The target is an FtsK domain-containing protein from Amycolatopsis albispora: MVNERHEGGGIPFALPEEYYAPLELDFKADPHLLVFGGPRTGKTSVLRTVLRGIRTQYTVAEAVVIVADFRDRLRGILEPERELAFATSPDELRTVVADAVTSIRKRLGQDWHGPDLFIVVDDYDAMPPGADELQPLVDLLGYGKQIGLRFVAAGTDAMTANPIVTALREAPAVRLTGEVLPGTAPGGRPGLPAVGEAEYRGETVRVPWHQNLGEPA

The starting design is an 88-residue minibinder: MSRRERRRRIRALLSLLGFEDEEELERVAEYGKFGESERRIKEEVKELQEEIAEGKLSQKSKFDFIFKLTVEERERLFELREEVRRGR

Backbone model:
Amino acid sequence: MVNERHEGGGIPFALPEEYYAPLELDFKADPHLLVFGGPRTGKTSVLRTVLRGIRTQYTVAEAVVIVADFRDRLRGILEPERELAFATSPDELRTVVADAVTSIRKRLGQDWHGPDLFIVVDDYDAMPPGADELQPLVDLLGYGKQIGLRFVAAGTDAMTANPIVTALREAPAVRLTGEVLPGTAPGGRPGLPAVGEAEYRGETVRVPWHQNLGEPA
Amino acid sequence: MSRRERRRRIRALLSLLGFEDEEELERVAEYGKFGESERRIKEEVKELQEEIAEGKLSQKSKFDFIFKLTVEERERLFELREEVRRGR
């Protein structure tokens, strides 16, 4: 039996090369998502798309979100009623996640009807590598569908050293291959990386760009 | 925990529940028109109010409160808040 109460649609996040309709993230089918990319490739824009999609596809009662925002790039996107916690450092995130996991673990083997929990982490490679940083969360990732747990993390390839990323090896991944340059010259420049270009499930796609214009990388 | 940090956590929980301040939560707990089938959420609100008044509110107790509620119960709390704001 599915205990999840959300009945809304998926979150549009990317355009395929042959554009007929946006691709959607379906957290009911794939509860977790990894976003890989180098500096200034649009990782934060993908996370902003996820957060805005939660606003569109879930009522404020149906989902709560922990946001980890070490560089102040995700503040103000969510209504206060959805924002379970807003962590600004790796240590704060560890504490917030440990407490949230203690509560949501109680859903294992139970018939529950509460909100989904999204944990959305930007700059995840800032978390110390190695075992135990978010170990209580790692133990629950395989039960994400059953208990309404959704984990979304963005970072460089350095985050693959973290055990939580190893535990998510089968989760879908968005791999950003372009680079977002501040103050792009008019008319574009030859040889500039394609803004928002990514690989998803073996296909080339384009993700929306949500960065403020003129902001340094 | 400092008195300033405790106030921040209370404000964050109240915002998550849609309440403006502790007085609004208190008015909902006391004057909210809970239906007979809503005894459980009334009891949880009163327990939360007591934890706040006794200075026992923690991050863990905030999360436990949020995850104890069904989606329908959370929606009902938002409605009760609006009813109390109208001065019913």
């Amino acid at each position: 039996m599915v205990n999840e109460r959300h009945e809304g649609g998926g979150i549009p996040f990317a355009l395929p090369e042959e554009y007929y309709a946006p691709l959607e993230l379906d957290f009911k089918a794939d509860p977790h998502l990894l976003v890989f990319g180098g500096p200034r490739t649009g990782k934060t824009s993908v996370l902003r798309t996820v957060l805005r999609g939660i606003r569109t596809q879930y009522t404020v009662a149906e989902a709560v979100v922990i946001v980890a925002d070490f560089r102040d790039r995700l503040r103000g996107i969510l209504e206060p009623e959805r924002e379970l916690a807003f962590a600004t450092s790796p240590d704060e995130l560890r504490t917030v996640v440990a407490d949230a996991v203690t509560s949501i673990r109680k859903r294992l083997g139970q018939d529950w009807h509460g909100p989904d929990l999204f944990i959305v982490v930007d700059d995840y490679d800032a978390m110390p590598p190695g075992a135990d940083e978010l170990q209580p969360l790692v133990d629950l990732l395989g039960y994400g569908k059953q208990i309404g747990l959704r984990f979304v993390a963005a970072g460089t390839d350095a985050m693959t050293a973290n055990p939580i990323v190893t535990a998510l090896r089968e989760a879908p991944a968005v791999r950003l291959t372009g680079e977002v340059l501040p103050g792009t010259a008019p008319g574009g420049r030859p040889g500039l990386p394609a803004v928002g270009e990514a690989e998803y499930r073996g296909e080339t796609v384009r993700v929306p760009w949500h960065q403020n214009l003129g902001e340094p990388a | 925990m400092s008195r300033r940090e405790r106030r921040r956590r209370i404000r964050a929980l109240l915002s998550l529940l849609g309440f403006e301040d502790e007085e609004e939560l208190e008015r909902v707990a006391e004057y909210g028109k809970f239906g007979e089938s809503e005894r459980r959420i009334k009891e949880e609100v009163k327990e939360l109010q007591e934890e706040i008044a006794e200075g026992k509110l923690s991050q863990k107790s905030k999360f436990d409160f949020i995850f104890k509620l069904t989606v329908e119960e959370r929606e009902r709390l938002f409605e009760l808040r609006e009813e109390v704001r109208r001065g019913r």

The binder's fourth and fifth helices lie across a largely nonpolar target patch around Leu84, flanked by a helix bearing Asp99 and Ser103 and by loops around Ala61 and His113. All structures and binding changes here come from a computer model's assessment of predicted interfaces, not from measurement. Each round makes substitutions in the best binder so far, the baseline.

What happens if we change phenylalanine 63 to methionine and arginine 81 to glutamine? Predicted binding is essentially unchanged, so the baseline stays. Methionine, flexible and nonpolar, covers the same target residues as the ring: Leu84, Val96, Asp99 and Ala100. The binder's Arg81 had only grazed the target.

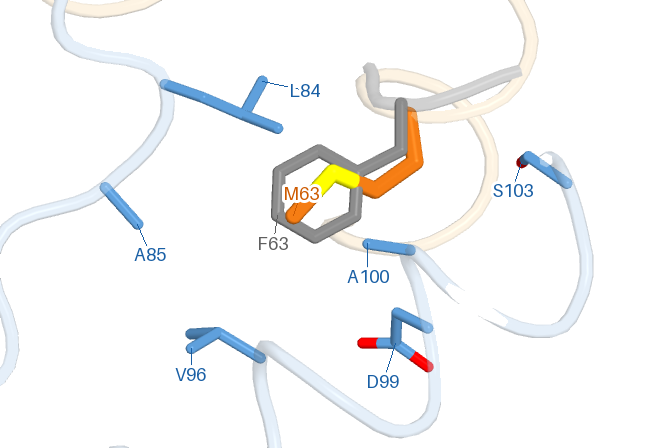
Phenylalanine 63 to methionine near target Leu84, Val96 and Ala100, with the old side chain gray, the new orange and target residues blue. Each close-up shows one of several predicted models, with close polar atoms joined by dashes; the text goes by what most predictions agree on, which may be fewer bonds.

What about leucine 16 to valine with phenylalanine 67 to glutamate? Predicted affinity falls sharply, and no reliable pose emerges. Leu16 lay against target residues 82 to 84, and Phe67 against target Val64, Leu84, Pro115 and Leu117. A charge in those oily surroundings is the likelier culprit.

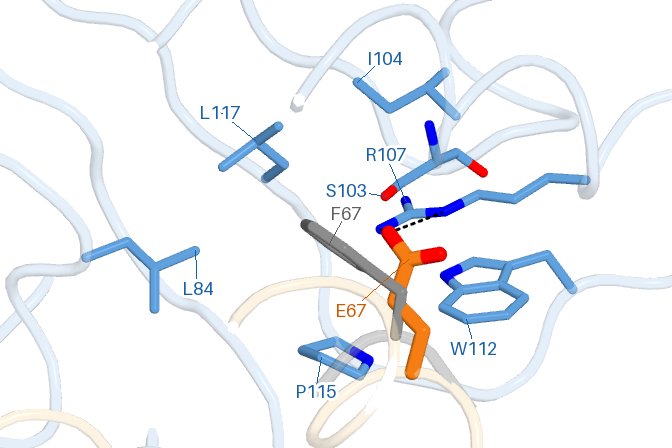
Phenylalanine 67 to glutamate near target Leu84, Pro115 and Leu117.

How do leucine 16 to histidine and arginine 74 to valine fare? The design is predicted to bind far more weakly, with no dependable placement. Arg74 hydrogen-bonded to the target backbone at Val60, Ala61 and Glu81, which valine's side chain cannot do, though the histidine may also matter.

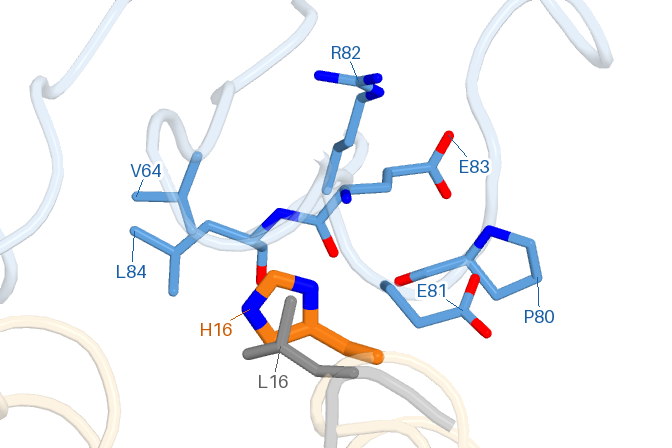
Leucine 16 to histidine, overlaid on the earlier pose, near target Arg82, Glu83 and Leu84.

Suppose we combine phenylalanine 63 to tyrosine, leucine 69 to valine, glutamate 72 to leucine and arginine 74 to asparagine? This is expected to reduce affinity greatly, and the pose becomes uncertain. Tyrosine brings a hydroxyl to a mostly nonpolar spot, leucine cannot keep Glu72's salt bridge to target Arg5, and asparagine lacks arginine's reach. Any could contribute.

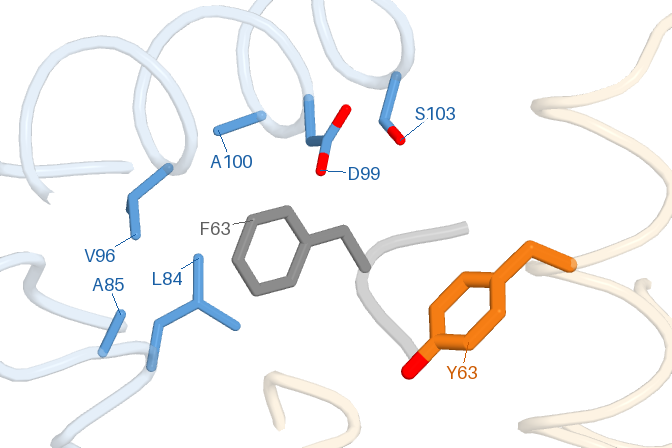
Phenylalanine 63 to tyrosine, overlaid on the earlier pose, near target Leu84, Val96 and Ala100.

What follows from glycine 18 to serine, lysine 62 to arginine, isoleucine 66 to arginine and leucine 69 to tyrosine? Predicted binding is severely reduced, without a convincing pose. Gly18 and Leu69 hardly met the target, while Lys62 bonded to the backbone of target Leu84 and Ile66 rested against that leucine. Replacing the nonpolar isoleucine with a charge is one plausible cause.

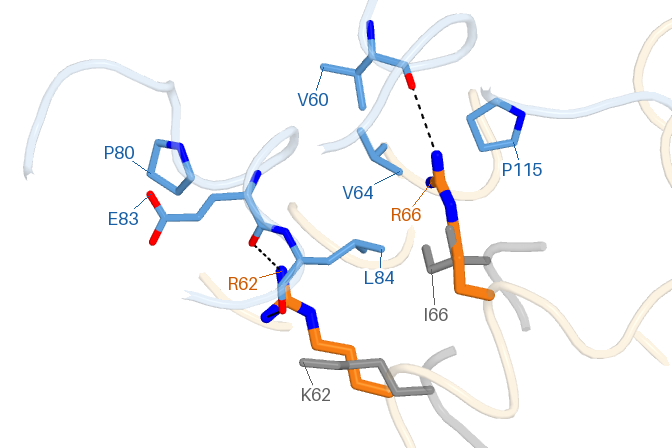
Isoleucine 66 to arginine and lysine 62 to arginine near target Val64 and Leu84.

And leucine 16 to proline with glutamine 59 to phenylalanine? Predicted affinity falls. Of leucine's target partners, proline keeps only Leu84, and it may strain its helix. Phe59 still touches target Val96 and Asp99 but cannot make glutamine's hydrogen bond to the aspartate.

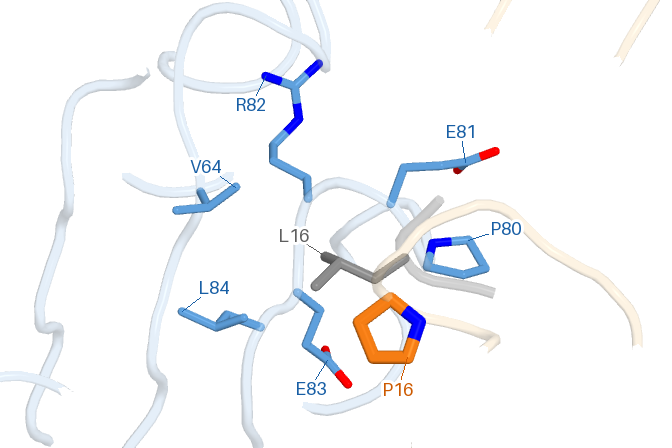
Leucine 16 to proline near target Arg82, Glu83 and Leu84.

Where do glutamate 72 to alanine and arginine 74 to histidine take us? The pair is predicted to bind much more weakly, and cannot be placed with confidence. Alanine cannot pair with target Arg5, and histidine is probably too short to reproduce arginine's bonds to the target backbone.

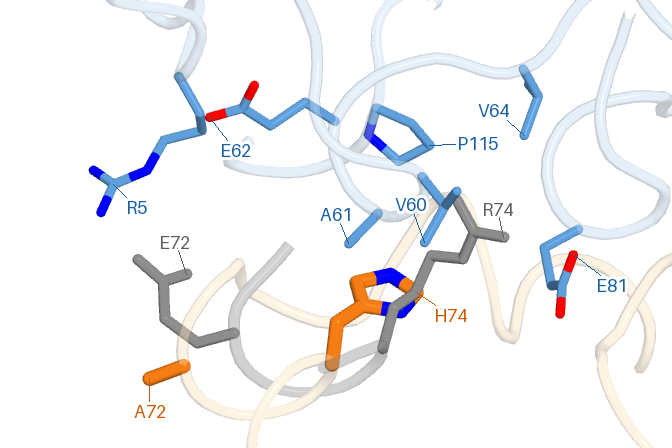
Arginine 74 to histidine and glutamate 72 to alanine, overlaid on the earlier pose, near target Arg5, Ala61 and Glu81.

What do aspartate 64 to tryptophan and valine 71 to arginine do? Predicted affinity drops steeply, leaving no trustworthy pose. Asp64 had a hydrogen bond to target Ser103 and a salt bridge to Lys106, while Val71 nestled among target Arg5, Ala61, Glu62 and Gly114. Tryptophan forfeits the charge pairing, and arginine may crowd valine's niche.

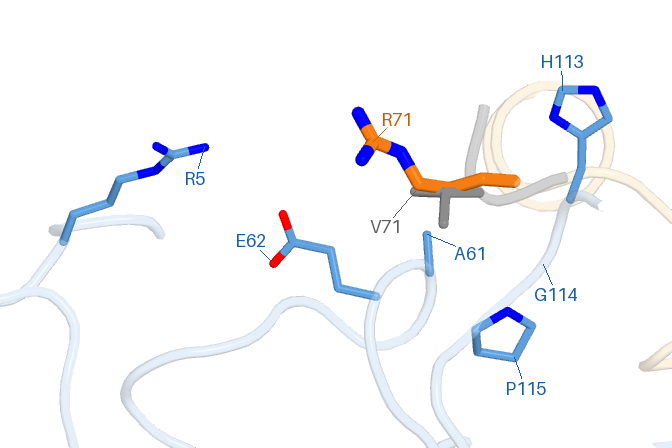
Valine 71 to arginine near target Arg5, Ala61 and His113.

Now, what of phenylalanine 63 to isoleucine, threonine 70 to leucine, glutamate 72 to aspartate and glutamate 75 to proline? Predicted binding is greatly reduced, and the placement is unclear. Branched isoleucine may fit poorly where the ring lay. Thr70 touched target His113 and Glu75 touched target Ala61, and proline could distort the fifth helix.

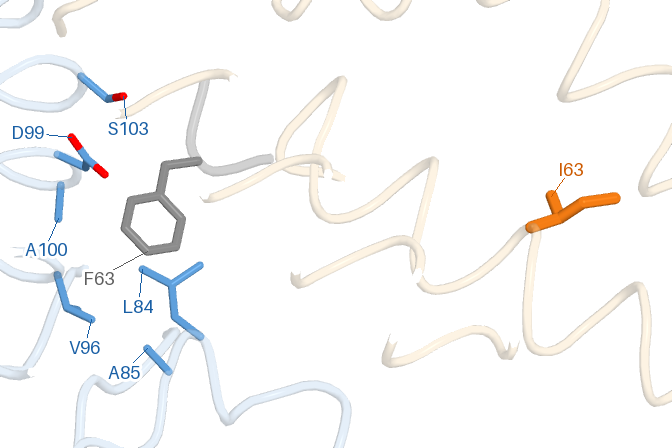
Phenylalanine 63 to isoleucine, overlaid on the earlier pose, near target Leu84, Val96 and Ala100.

How does the target receive phenylalanine 63 to tryptophan with glutamate 72 to glutamine? They are expected to reduce affinity markedly. Tryptophan reaches the target's Ile66 and Leu117 but leaves Val96, and the binder's Gln59 loses its hold on target Val96 and Asp99, suggesting that the larger ring shifts the helix. The salt bridge to target Arg5 also disappears.

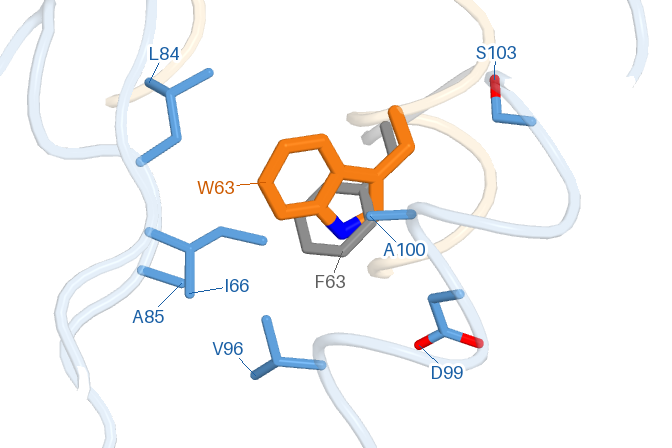
Phenylalanine 63 to tryptophan near target Ile66, Leu84 and Val96.

What comes of isoleucine 10 to threonine, leucine 16 to serine, glutamate 38 to aspartate and lysine 60 to arginine? Predicted affinity rises, and all four enter the baseline. Lys60 sat near the like charge of target Lys106, whereas Arg60 forms a salt bridge with target Asp99 and still touches Thr102. That could explain the gain, though it is not tested alone. Positions 10 and 38 make no lasting contact, and Ser16 gives up leucine's packing, which therefore seems dispensable.

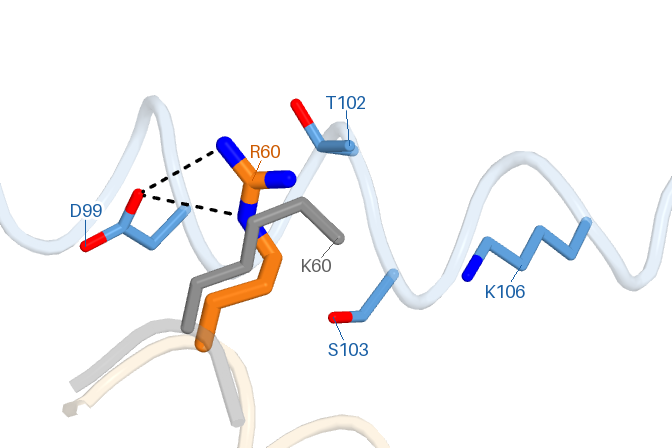
Lysine 60 to arginine near target Asp99, Thr102 and Lys106.

What if we add phenylalanine 34 to glutamate and phenylalanine 67 to leucine? The design is predicted to bind more tightly and becomes the baseline. Leu67 keeps target Ser103 but trades the ring's other partners for Ile104 and a backbone hydrogen bond with Arg107, while the binder's Phe63 gains target Ala85. Position 34 has no stable target contact, so the credit is hard to assign.

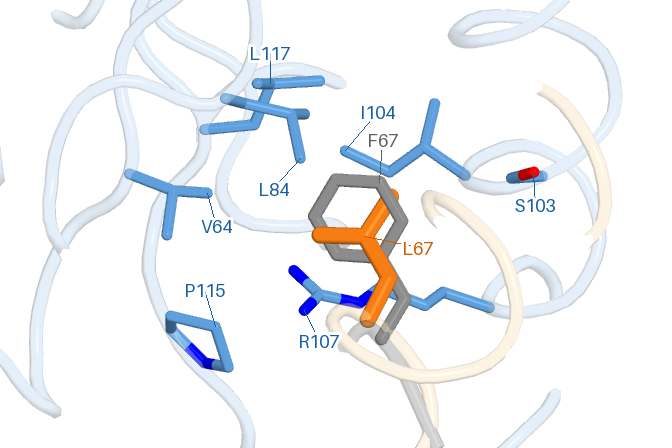
Phenylalanine 67 to leucine near target Ser103, Ile104 and Arg107.

How about phenylalanine 63 to leucine, leucine 69 to tyrosine, threonine 70 to histidine and arginine 74 to glutamate? Predicted affinity plunges, and no pose is well supported. Glutamate cannot donate arginine's hydrogen bonds and would bring negative charge toward the target's backbone carbonyls. Leucine may also underfill the space of Phe63.

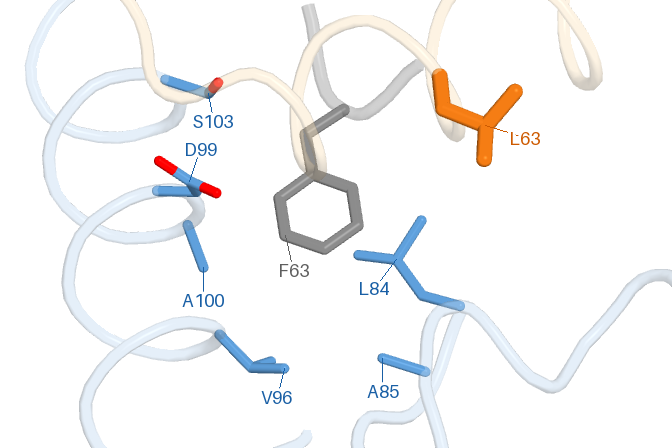
Phenylalanine 63 to leucine, overlaid on the earlier pose, near target Leu84, Ala85 and Val96.

What results from lysine 62 to arginine, valine 71 to serine, glutamate 72 to aspartate and arginine 81 to lysine? Predicted binding is reduced. Arg62 preserves lysine's contacts, and Glu72 already lacked a steady partner. Ser71 keeps the backbone bond to target His113 but exchanges valine's packing for hydrogen bonds to Ala61 and Gly114, perhaps a poor trade. Lys81 loses the salt bridge that Arg81 makes with target Glu81 in this baseline.

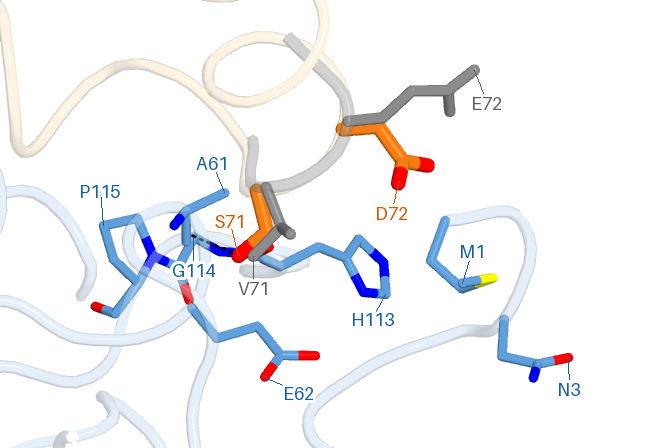
Valine 71 to serine and glutamate 72 to aspartate near target Ala61, His113 and Gly114.

And glutamine 59 to asparagine, aspartate 64 to tyrosine, leucine 69 to histidine and phenylalanine 78 to histidine? These are expected to reduce affinity drastically, leaving the pose unresolved. Tyrosine cannot keep the salt bridge to target Lys106, asparagine may fall short of target Asp99, and histidine is more polar than the ring that covered target Val60 and Ala61.

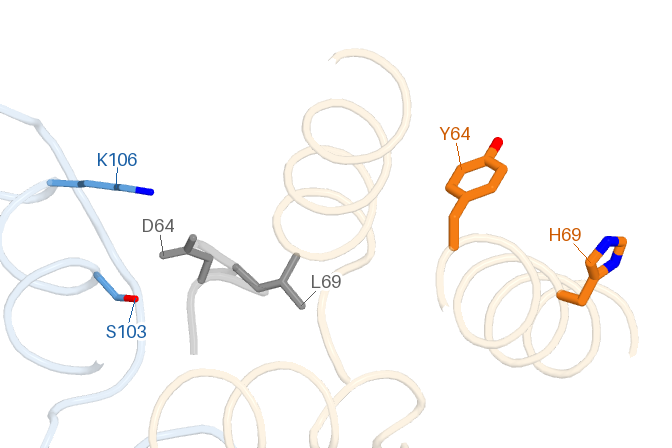
Leucine 69 to histidine and aspartate 64 to tyrosine, overlaid on the earlier pose, with target Ser103 and Lys106.

What happens with leucine 67 to phenylalanine and glutamate 79 to threonine? Predicted affinity holds about level, and the baseline stands. The ring regains target Val64, Leu84 and Leu117 while losing Ile104 and Arg107, and position 79 stays clear of the target. Either nonpolar residue seems to serve at 67, which cautions against crediting leucine alone for the earlier gain.

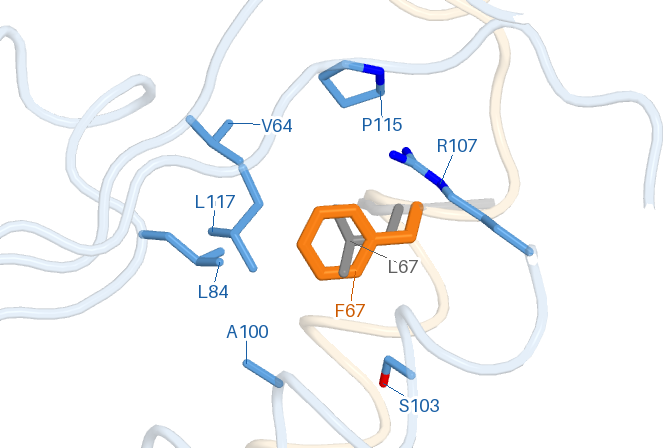
Leucine 67 to phenylalanine near target Val64, Leu84 and Leu117.

What about glutamine 59 to arginine with isoleucine 66 to alanine? The variant is predicted to bind more weakly. Arg59 gains a salt bridge to target Asp99 and hydrogen bonds to Thr95, but alanine gives up most of isoleucine's packing against target Val64 and Leu84. That loss may outweigh the new polar bonds.

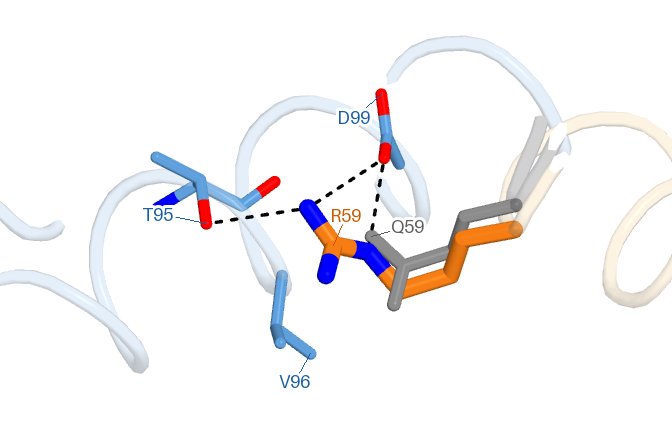
Glutamine 59 to arginine near target Thr95, Val96 and Asp99.

The best design carries Thr10, Ser16, Glu34, Asp38, Arg60 and Leu67. It has a confidently modelled interface and is predicted to bind far more tightly than the start: MSRRERRRRTRALLSSLGFEDEEELERVAEYGKEGESDRRIKEEVKELQEEIAEGKLSQRSKFDFILKLTVEERERLFELREEVRRGR

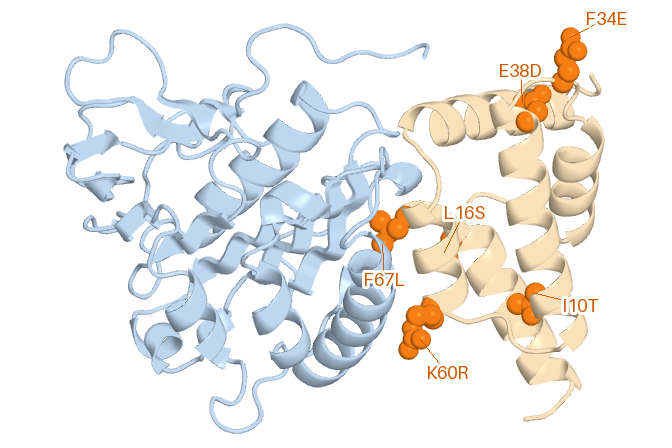
The final complex, target pale blue and binder pale orange, with side chains that differ from the start as orange spheres.

So what does this target want? The predictions favor a nonpolar core on the binder's fourth helix: phenylalanine or methionine at 63, isoleucine at 66, and leucine or phenylalanine at 67. Around it they favor Gln59 and Arg60 facing target Asp99, Asp64 facing target Lys106, and lysine at 62 bonding to the target's backbone. On the fifth helix, they favor compact Val71, aromatic Phe78 and the long hydrogen-bond donor Arg74, whose every replacement accompanies a large predicted loss.

They disfavor charges in the core, larger rings at 63, a small side chain at 66, bulk at 64 or 71, and prolines within helices. Because the substitutions all come in groups, each of these preferences remains an inference.